A methionine projects from a helix of the DUF3263 domain-containing protein of Micrococcaceae, offering a flexible, nonpolar side chain for a binder to close around. The binder here is a helical miniprotein of 94 residues. All structures and effects on binding are computed rather than measured, so they may be mistaken.

Target sequence: MNGSERGSMAGLSDIDQQMLEFEKRSWHYAGAKDRDISDTFGMTPTRYYQKLARLITTEQAYAYDPMLVERLLQSRSTMHRAEGMAS

Starting binder: PSEEELKFDIEVTYLQILSSYGKDAGKAVEKILIKAFKMSAAEVKASYDADIKELNEEMKKKLPEGDLEELKKHLMEILKAVEELQKKREAAAA

Computed backbone of the complex, before any changes:
Amino acid sequence: MNGSERGSMAGLSDIDQQMLEFEKRSWHYAGAKDRDISDTFGMTPTRYYQKLARLITTEQAYAYDPMLVERLLQSRSTMHRAEGMAS
Amino acid sequence: PSEEELKFDIEVTYLQILSSYGKDAGKAVEKILIKAFKMSAAEVKASYDADIKELNEEMKKKLPEGDLEELKKHLMEILKAVEELQKKREAAAA
Repeated sequence: MNGSERGSMAGLSDIDQQMLEFEKRSWHYAGAKDRDISDTFGMTPTRYYQKLARLITTEQAYAYDPMLVERLLQSRSTMHRAEGMAS
Repeated sequence: PSEEELKFDIEVTYLQILSSYGKDAGKAVEKILIKAFKMSAAEVKASYDADIKELNEEMKKKLPEGDLEELKKHLMEILKAVEELQKKREAAAA
């Protein structure tokens, strides 16, 4: 194994990988995550979650960590359940 | 905003709730969301206070007070988006 192969994830940018690794962490207070988002990624929590919502739908994110991505995709199944029960 | 943009906004805010506040908060908000999608826009708006109270009662012993207040703000964001979504659906059906 060499470092160049570990640093080259096809179709998944460095920031995408950093976001997925970030989602594995725990915070003691809910607001603490939002502050860490700003400090780590230089973006608002709203923009971060917009990017994350799109990222977790990609084949590349699923290949990177399928259990993490399935956990995060629960938000999409909530919307489909809510709309399905209403119509 | 379009119907699809409103749905995306709801999904994003729900993802934040689940990721930042945990499964119990996610389930509490999901229950409220399912009911809201069965309502007219007017009914969603009329239910804001009851929905915030429901979330508060379910989560008050599970979250510190500051986290609970922020969670209630996120629920209000979601409910406002659902109200607007239902307004668009009602207008399209007229």

That methionine is the target's M79, where binder helices 1 and 2 both touch down. Helix 1 continues across target A53 and Y49. Each design makes substitutions in the template, meaning the best binder so far.

## Design 1

What does F8I + D67L do to the starting binder? Predicted affinity falls sharply, and no reliable binding mode emerges. F8 on helix 1 had covered target Q50, A53 and R54, while D67 on helix 4 grazed the target's Y29–G31 loop. Losing either the ring or the carboxylate could be responsible.

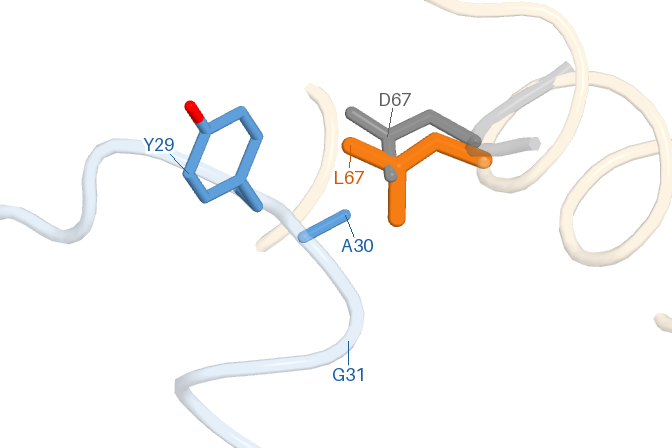
D67L overlaid on the earlier pose, with the old side chain gray, the new one orange, and target Y29, A30 and G31 blue. In every panel, a dashed line is a polar contact in that particular model; the text goes by what most predictions agree on, which may be fewer bonds.

## Design 2

How does E11M fare? Predicted affinity rises, making this the template. The helix 1 glutamate touched only target M79, whereas methionine also reaches A53, S75 and R76. Its long nonpolar chain probably fills this patch better. Elsewhere, binder S19 gains hydrogen bonds to target E23 and K33, and binder R89 loses its salt bridge to target E83.

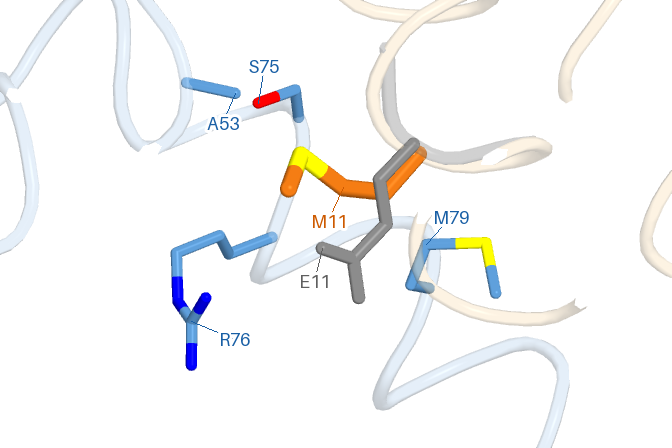
E11M among target A53, S75, R76 and M79.

## Design 3

What follows from L15K + E30D? Predicted affinity falls steeply, leaving no trustworthy placement. L15 on helix 1 had nestled among target L52, A53, I56, L72 and S75, and E30 on helix 2 paired with target R81. Burying a charge is a likely cost, though the shorter acid may contribute.

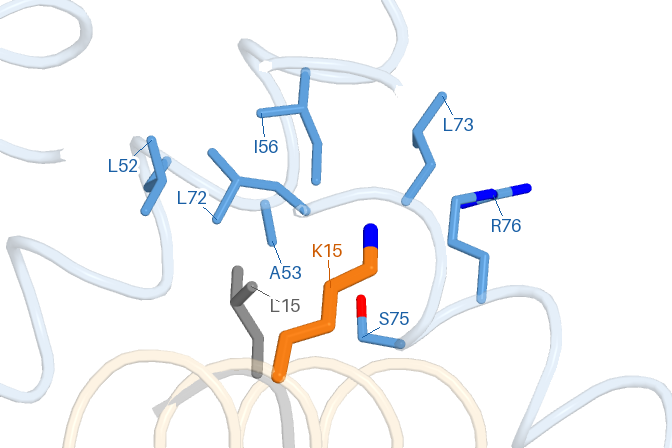
L15K superimposed on the earlier pose near target L52, A53, I56 and L72.

## Design 4

What happens when R89E reverses a charge on helix 4? There is a large fall in predicted affinity, and the complex becomes uncertain. R89 only brushed target A86, so its contacts explain little. Glutamate might repel the target's E83 or unsettle the binder's own fold.

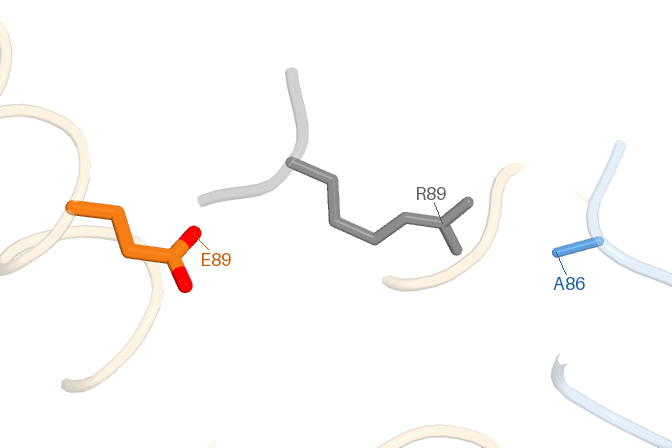
R89E overlaid on the earlier pose beside target A86.

## Design 5

Does the extra carbon of V12I matter? Predicted affinity falls sharply. Both side chains rest against target Y49 and Q50, but neighbouring binder M11 loses target A53. Space may be tight enough here that a larger residue nudges helix 1 out of place.

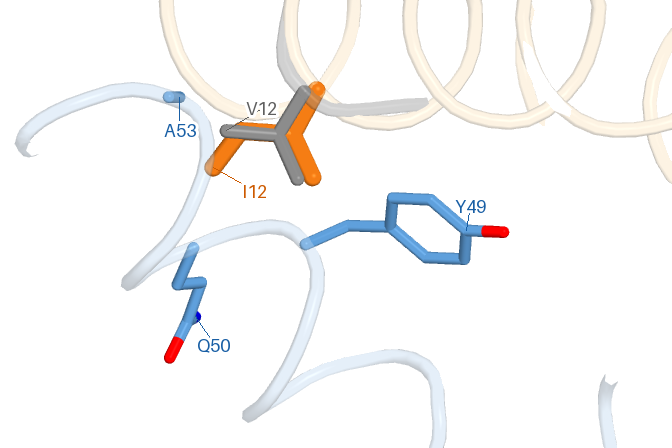
V12I against target Y49, Q50 and A53.

## Design 6

Where does F8W + M11R lead? Predicted affinity holds about level, and the template stays. Tryptophan retains target A53 and R54. Arginine lies along target R76 and M79, giving up A53 and S75 and bringing its charge close to that of R76. Both substitutions may be tolerated, or one may offset the other.

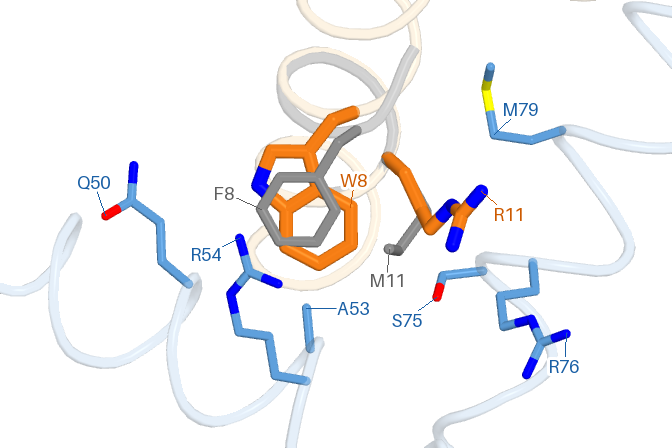
F8W + M11R with target A53, R54, R76 and M79.

## Design 7

What is the effect of S19I? Predicted affinity falls a long way, with no dependable bound structure. The serine, late in helix 1, had hydrogen-bonded to target E23 and K33. Isoleucine has no hydroxyl and probably crowds these charged partners.

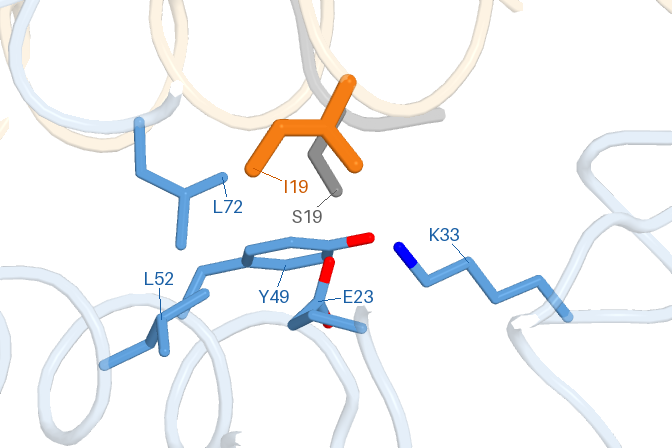
S19I near target E23, K33 and Y49.

## Design 8

How does I10L, an exchange of isomers, compare? Predicted affinity falls. Either helix 1 residue touches target M79, while distant binder D67 loses its packing against target A30. The local contacts offer no clear explanation.

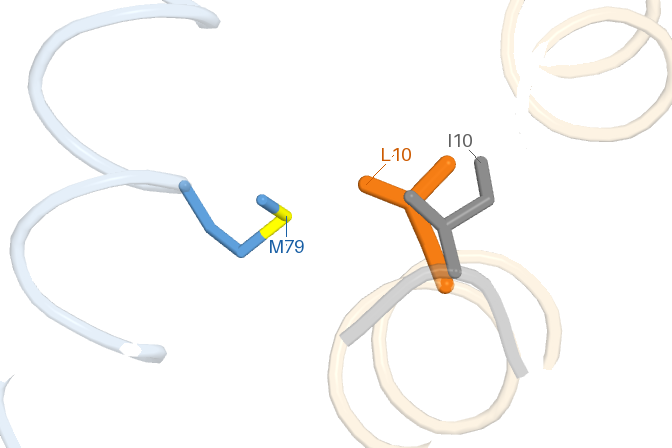
I10L beside target M79.

## Design 9

What comes of Y14I? Predicted affinity rises, and the template now carries E11M + Y14I. Isoleucine keeps the tyrosine's contacts with target S75 and T78 and adds M79, suggesting that a compact side chain seats helix 1 better. Target M79 also trades binder M11 for K7, and binder R89 regains its salt bridge.

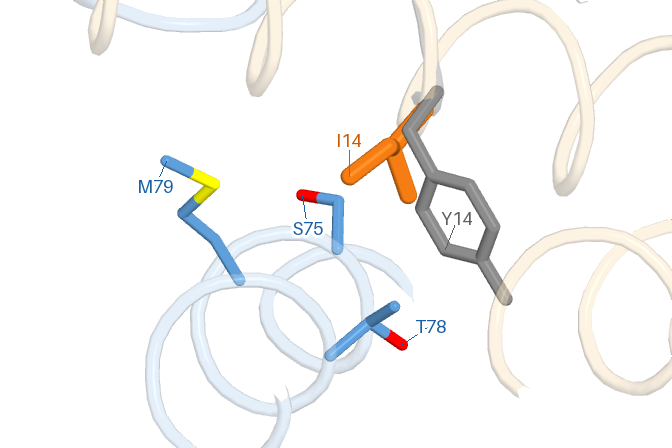
Y14I with target S75, T78 and M79.

## Design 10

How does the template respond to F8Y + I10K? Its predicted affinity falls heavily, and the binder cannot be placed reliably. F8 had lain against target A53 and R54, and I10 against target M79. Both substitutions add polar groups at packing positions, so either could be costly.

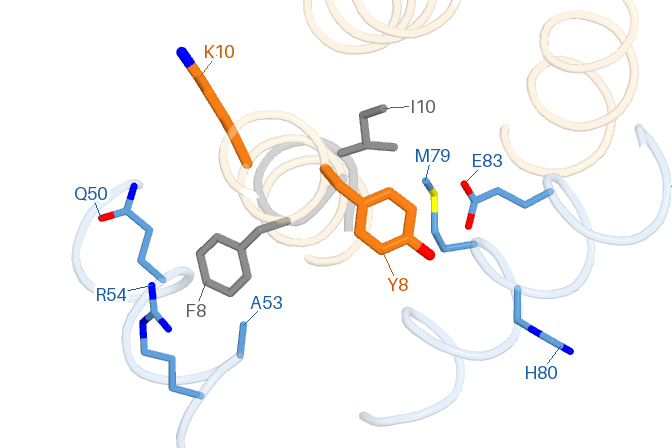
F8Y + I10K laid over the earlier pose near target A53, R54 and M79.

## Design 11

What does S20M + R89Y bring? Predicted affinity falls. On helix 1, methionine exchanges serine's hydrogen bond to target Y49 for packing against A30 and Y49. Tyrosine merely skims target E83, where arginine formed a salt bridge. Either lost polar interaction might account for the decline.

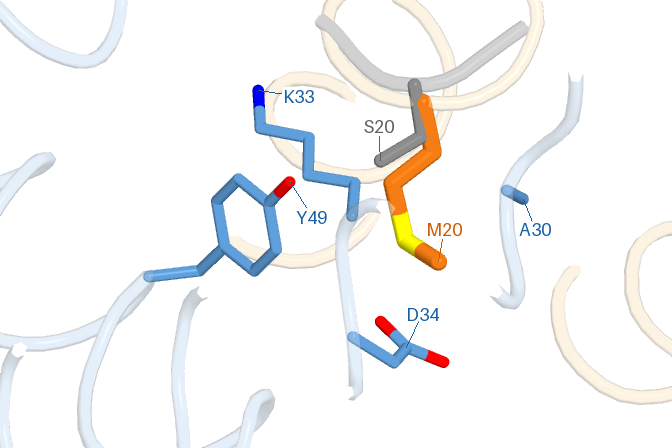
S20M among target A30, K33, D34 and Y49.

## Design 12

Does F37M make a difference? Predicted affinity is essentially unchanged, so the template is kept. This helix 2 position lets go of target M79 but still meets A82 and E83. The aromatic ring appears dispensable.

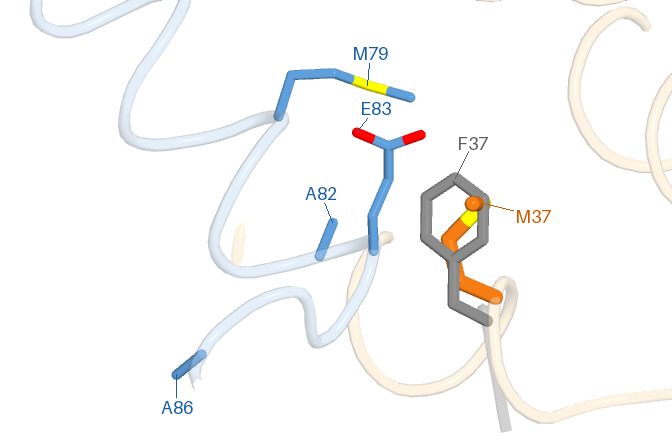
F37M facing target M79, A82, E83 and A86.

## Design 13

What results from K7I + V12D? Predicted affinity falls markedly. On helix 1, I7 keeps target M79 but forfeits lysine's salt bridge to E83. D12 leaves target Y49 and Q50 to pair with K33, close to the like-charged E23. The binder shifts, and its M11 loses target A53 and S75. The new ion pair seems poor compensation for the disturbed packing.

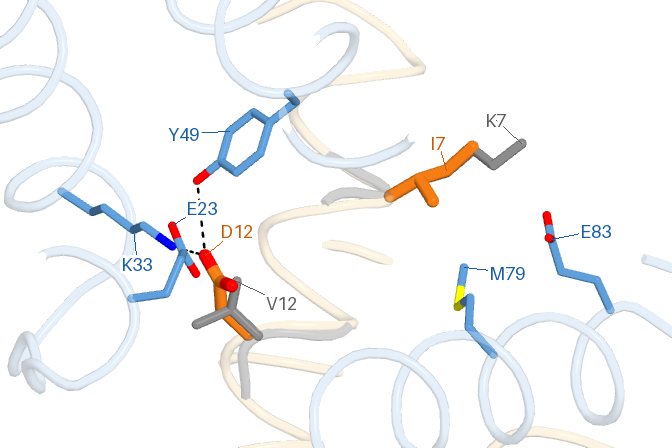
K7I + V12D, with the old binder overlaid on the new pose, near target E23, K33, M79 and E83.

## Design 14

And K7V + S20I? Predicted affinity falls. V7 touches target M79 without bridging to E83, and I20 leans on target A30 and Y49 without serine's hydrogen bond. Binder M11 also slips off target A53 and S75. Nonpolar contact apparently fails to replace the polar links, though their separate shares are unknown.

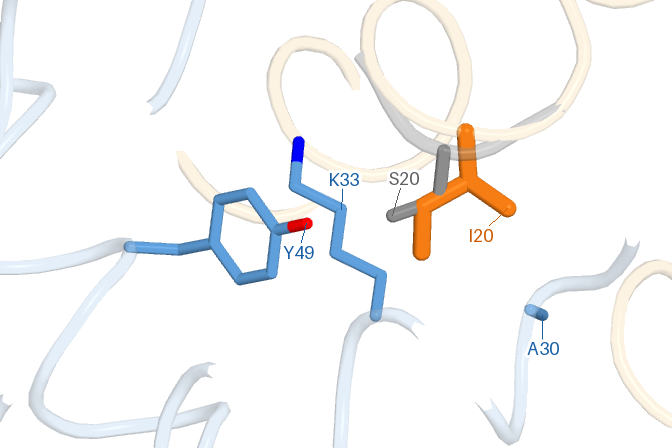
S20I beside target A30, K33 and Y49.

## Design 15

What does D67I do by itself? Predicted affinity falls sharply, and no convincing complex forms. In this template, D67 sits against target Y29 and A30 and hydrogen-bonds to the A30 backbone. An aliphatic side chain cannot make that bond, which suggests that this loop prefers a polar partner and that D67L may have mattered in design 1.

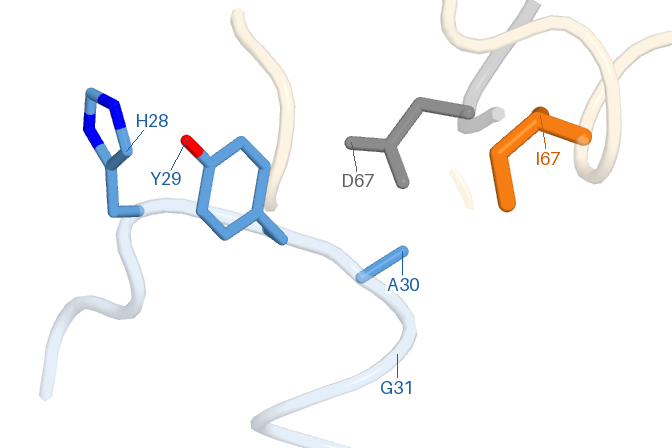
D67I superimposed on the earlier pose by target H28, Y29, A30 and G31.

## Design 16

How does L18N + Y21F turn out? Predicted affinity hardly moves, and neither substitution is retained. Asparagine only grazes target Q74 and S75, where leucine packed, while phenylalanine preserves the contact with target A30. Neither the leucine's bulk nor the tyrosine's hydroxyl seems essential at this end of helix 1.

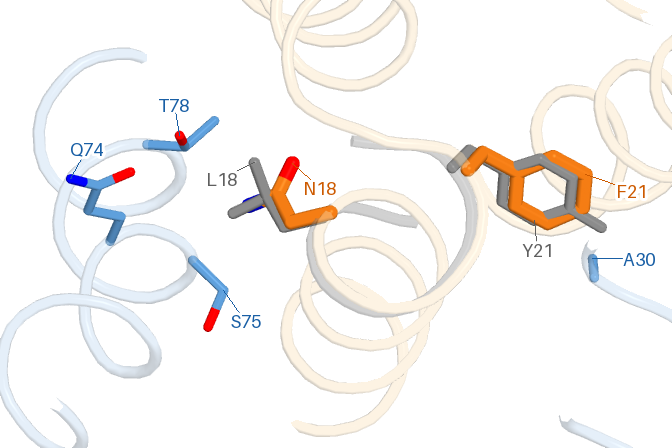
L18N + Y21F with target A30, Q74 and S75.

## Design 17

What happens with L15I + E30P? Predicted affinity falls far below the template's. I15 holds target A53 and I56 but loses L52, L72 and S75. P30 still touches target T78 but cannot pair with R81. Isoleucine's earlier branching may fit the pocket poorly, and proline may distort helix 2.

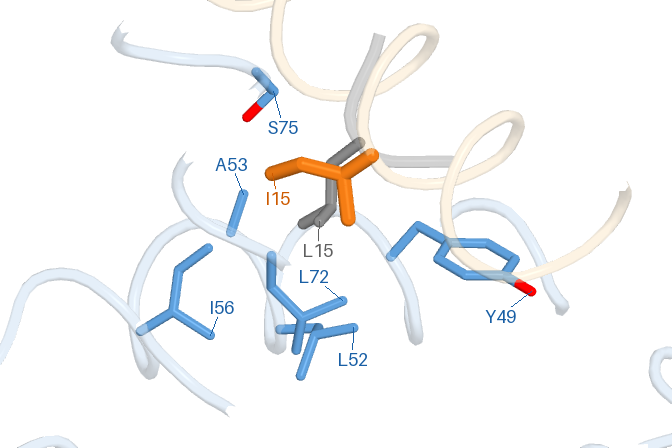
L15I among target L52, A53, I56, L72 and S75.

## Design 18

What does G26A + F37M yield? Predicted affinity rises, and both substitutions enter the template. M37 meets target A82, E83 and A86, and binder E30 gains a hydrogen bond to target T78. Position 26 has no lasting target contact before or after. Since F37M alone was neutral, the gain seems to need G26A, perhaps because alanine steadies helix 2, either independently or together with M37.

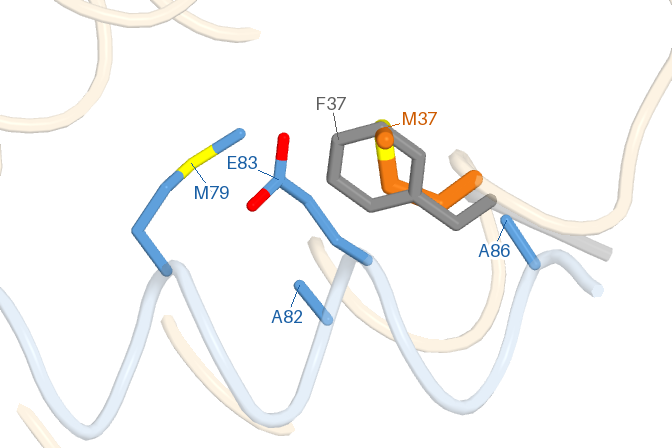
F37M alongside target M79, A82, E83 and A86.

## What the target asks of a binder

The best design carries E11M + Y14I + G26A + F37M. Its interface is confidently modelled, and its predicted affinity is far above that of the starting binder.

Final sequence: PSEEELKFDIMVTILQILSSYGKDAAKAVEKILIKAMKMSAAEVKASYDADIKELNEEMKKKLPEGDLEELKKHLMEILKAVEELQKKREAAAA

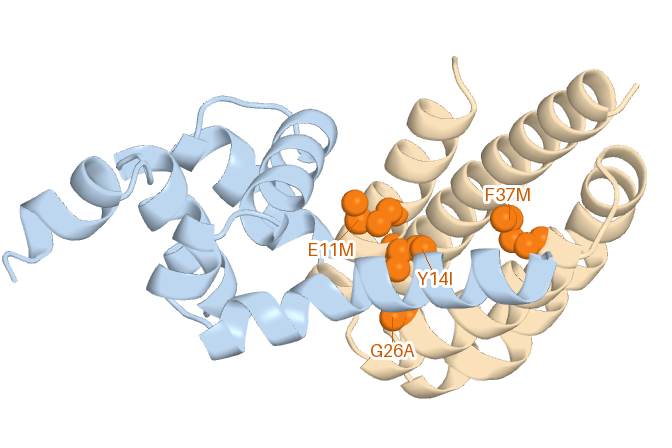
The final complex, with the target pale blue, the binder pale orange and the side chains that differ from the start as orange spheres.

The predictions favor a closely fitted nonpolar face on binder helix 1: an aromatic ring at 8 over target A53 and R54, isoleucine at 10 against M79, a long side chain such as methionine at 11, valine at 12, compact isoleucine at 14, and leucine at 15 in the target's L52, I56 and L72 pocket. On helix 2, they favor alanine at 26 alongside methionine at 37.

Around that face, they favor keeping the polar links from binder K7 to target E83, S19 to E23 and K33, S20 to Y49, E30 to R81, and D67 to the A30 backbone. Single substitutions support S19 and D67, while the others changed only in pairs. The predictions disfavor isoleucine at 19 or 67, glutamate at 89 and, less certainly, charges at 10, 12 or 15. Even V12I and I10L lower predicted affinity, so side-chain shape appears to matter as well as hydrophobicity.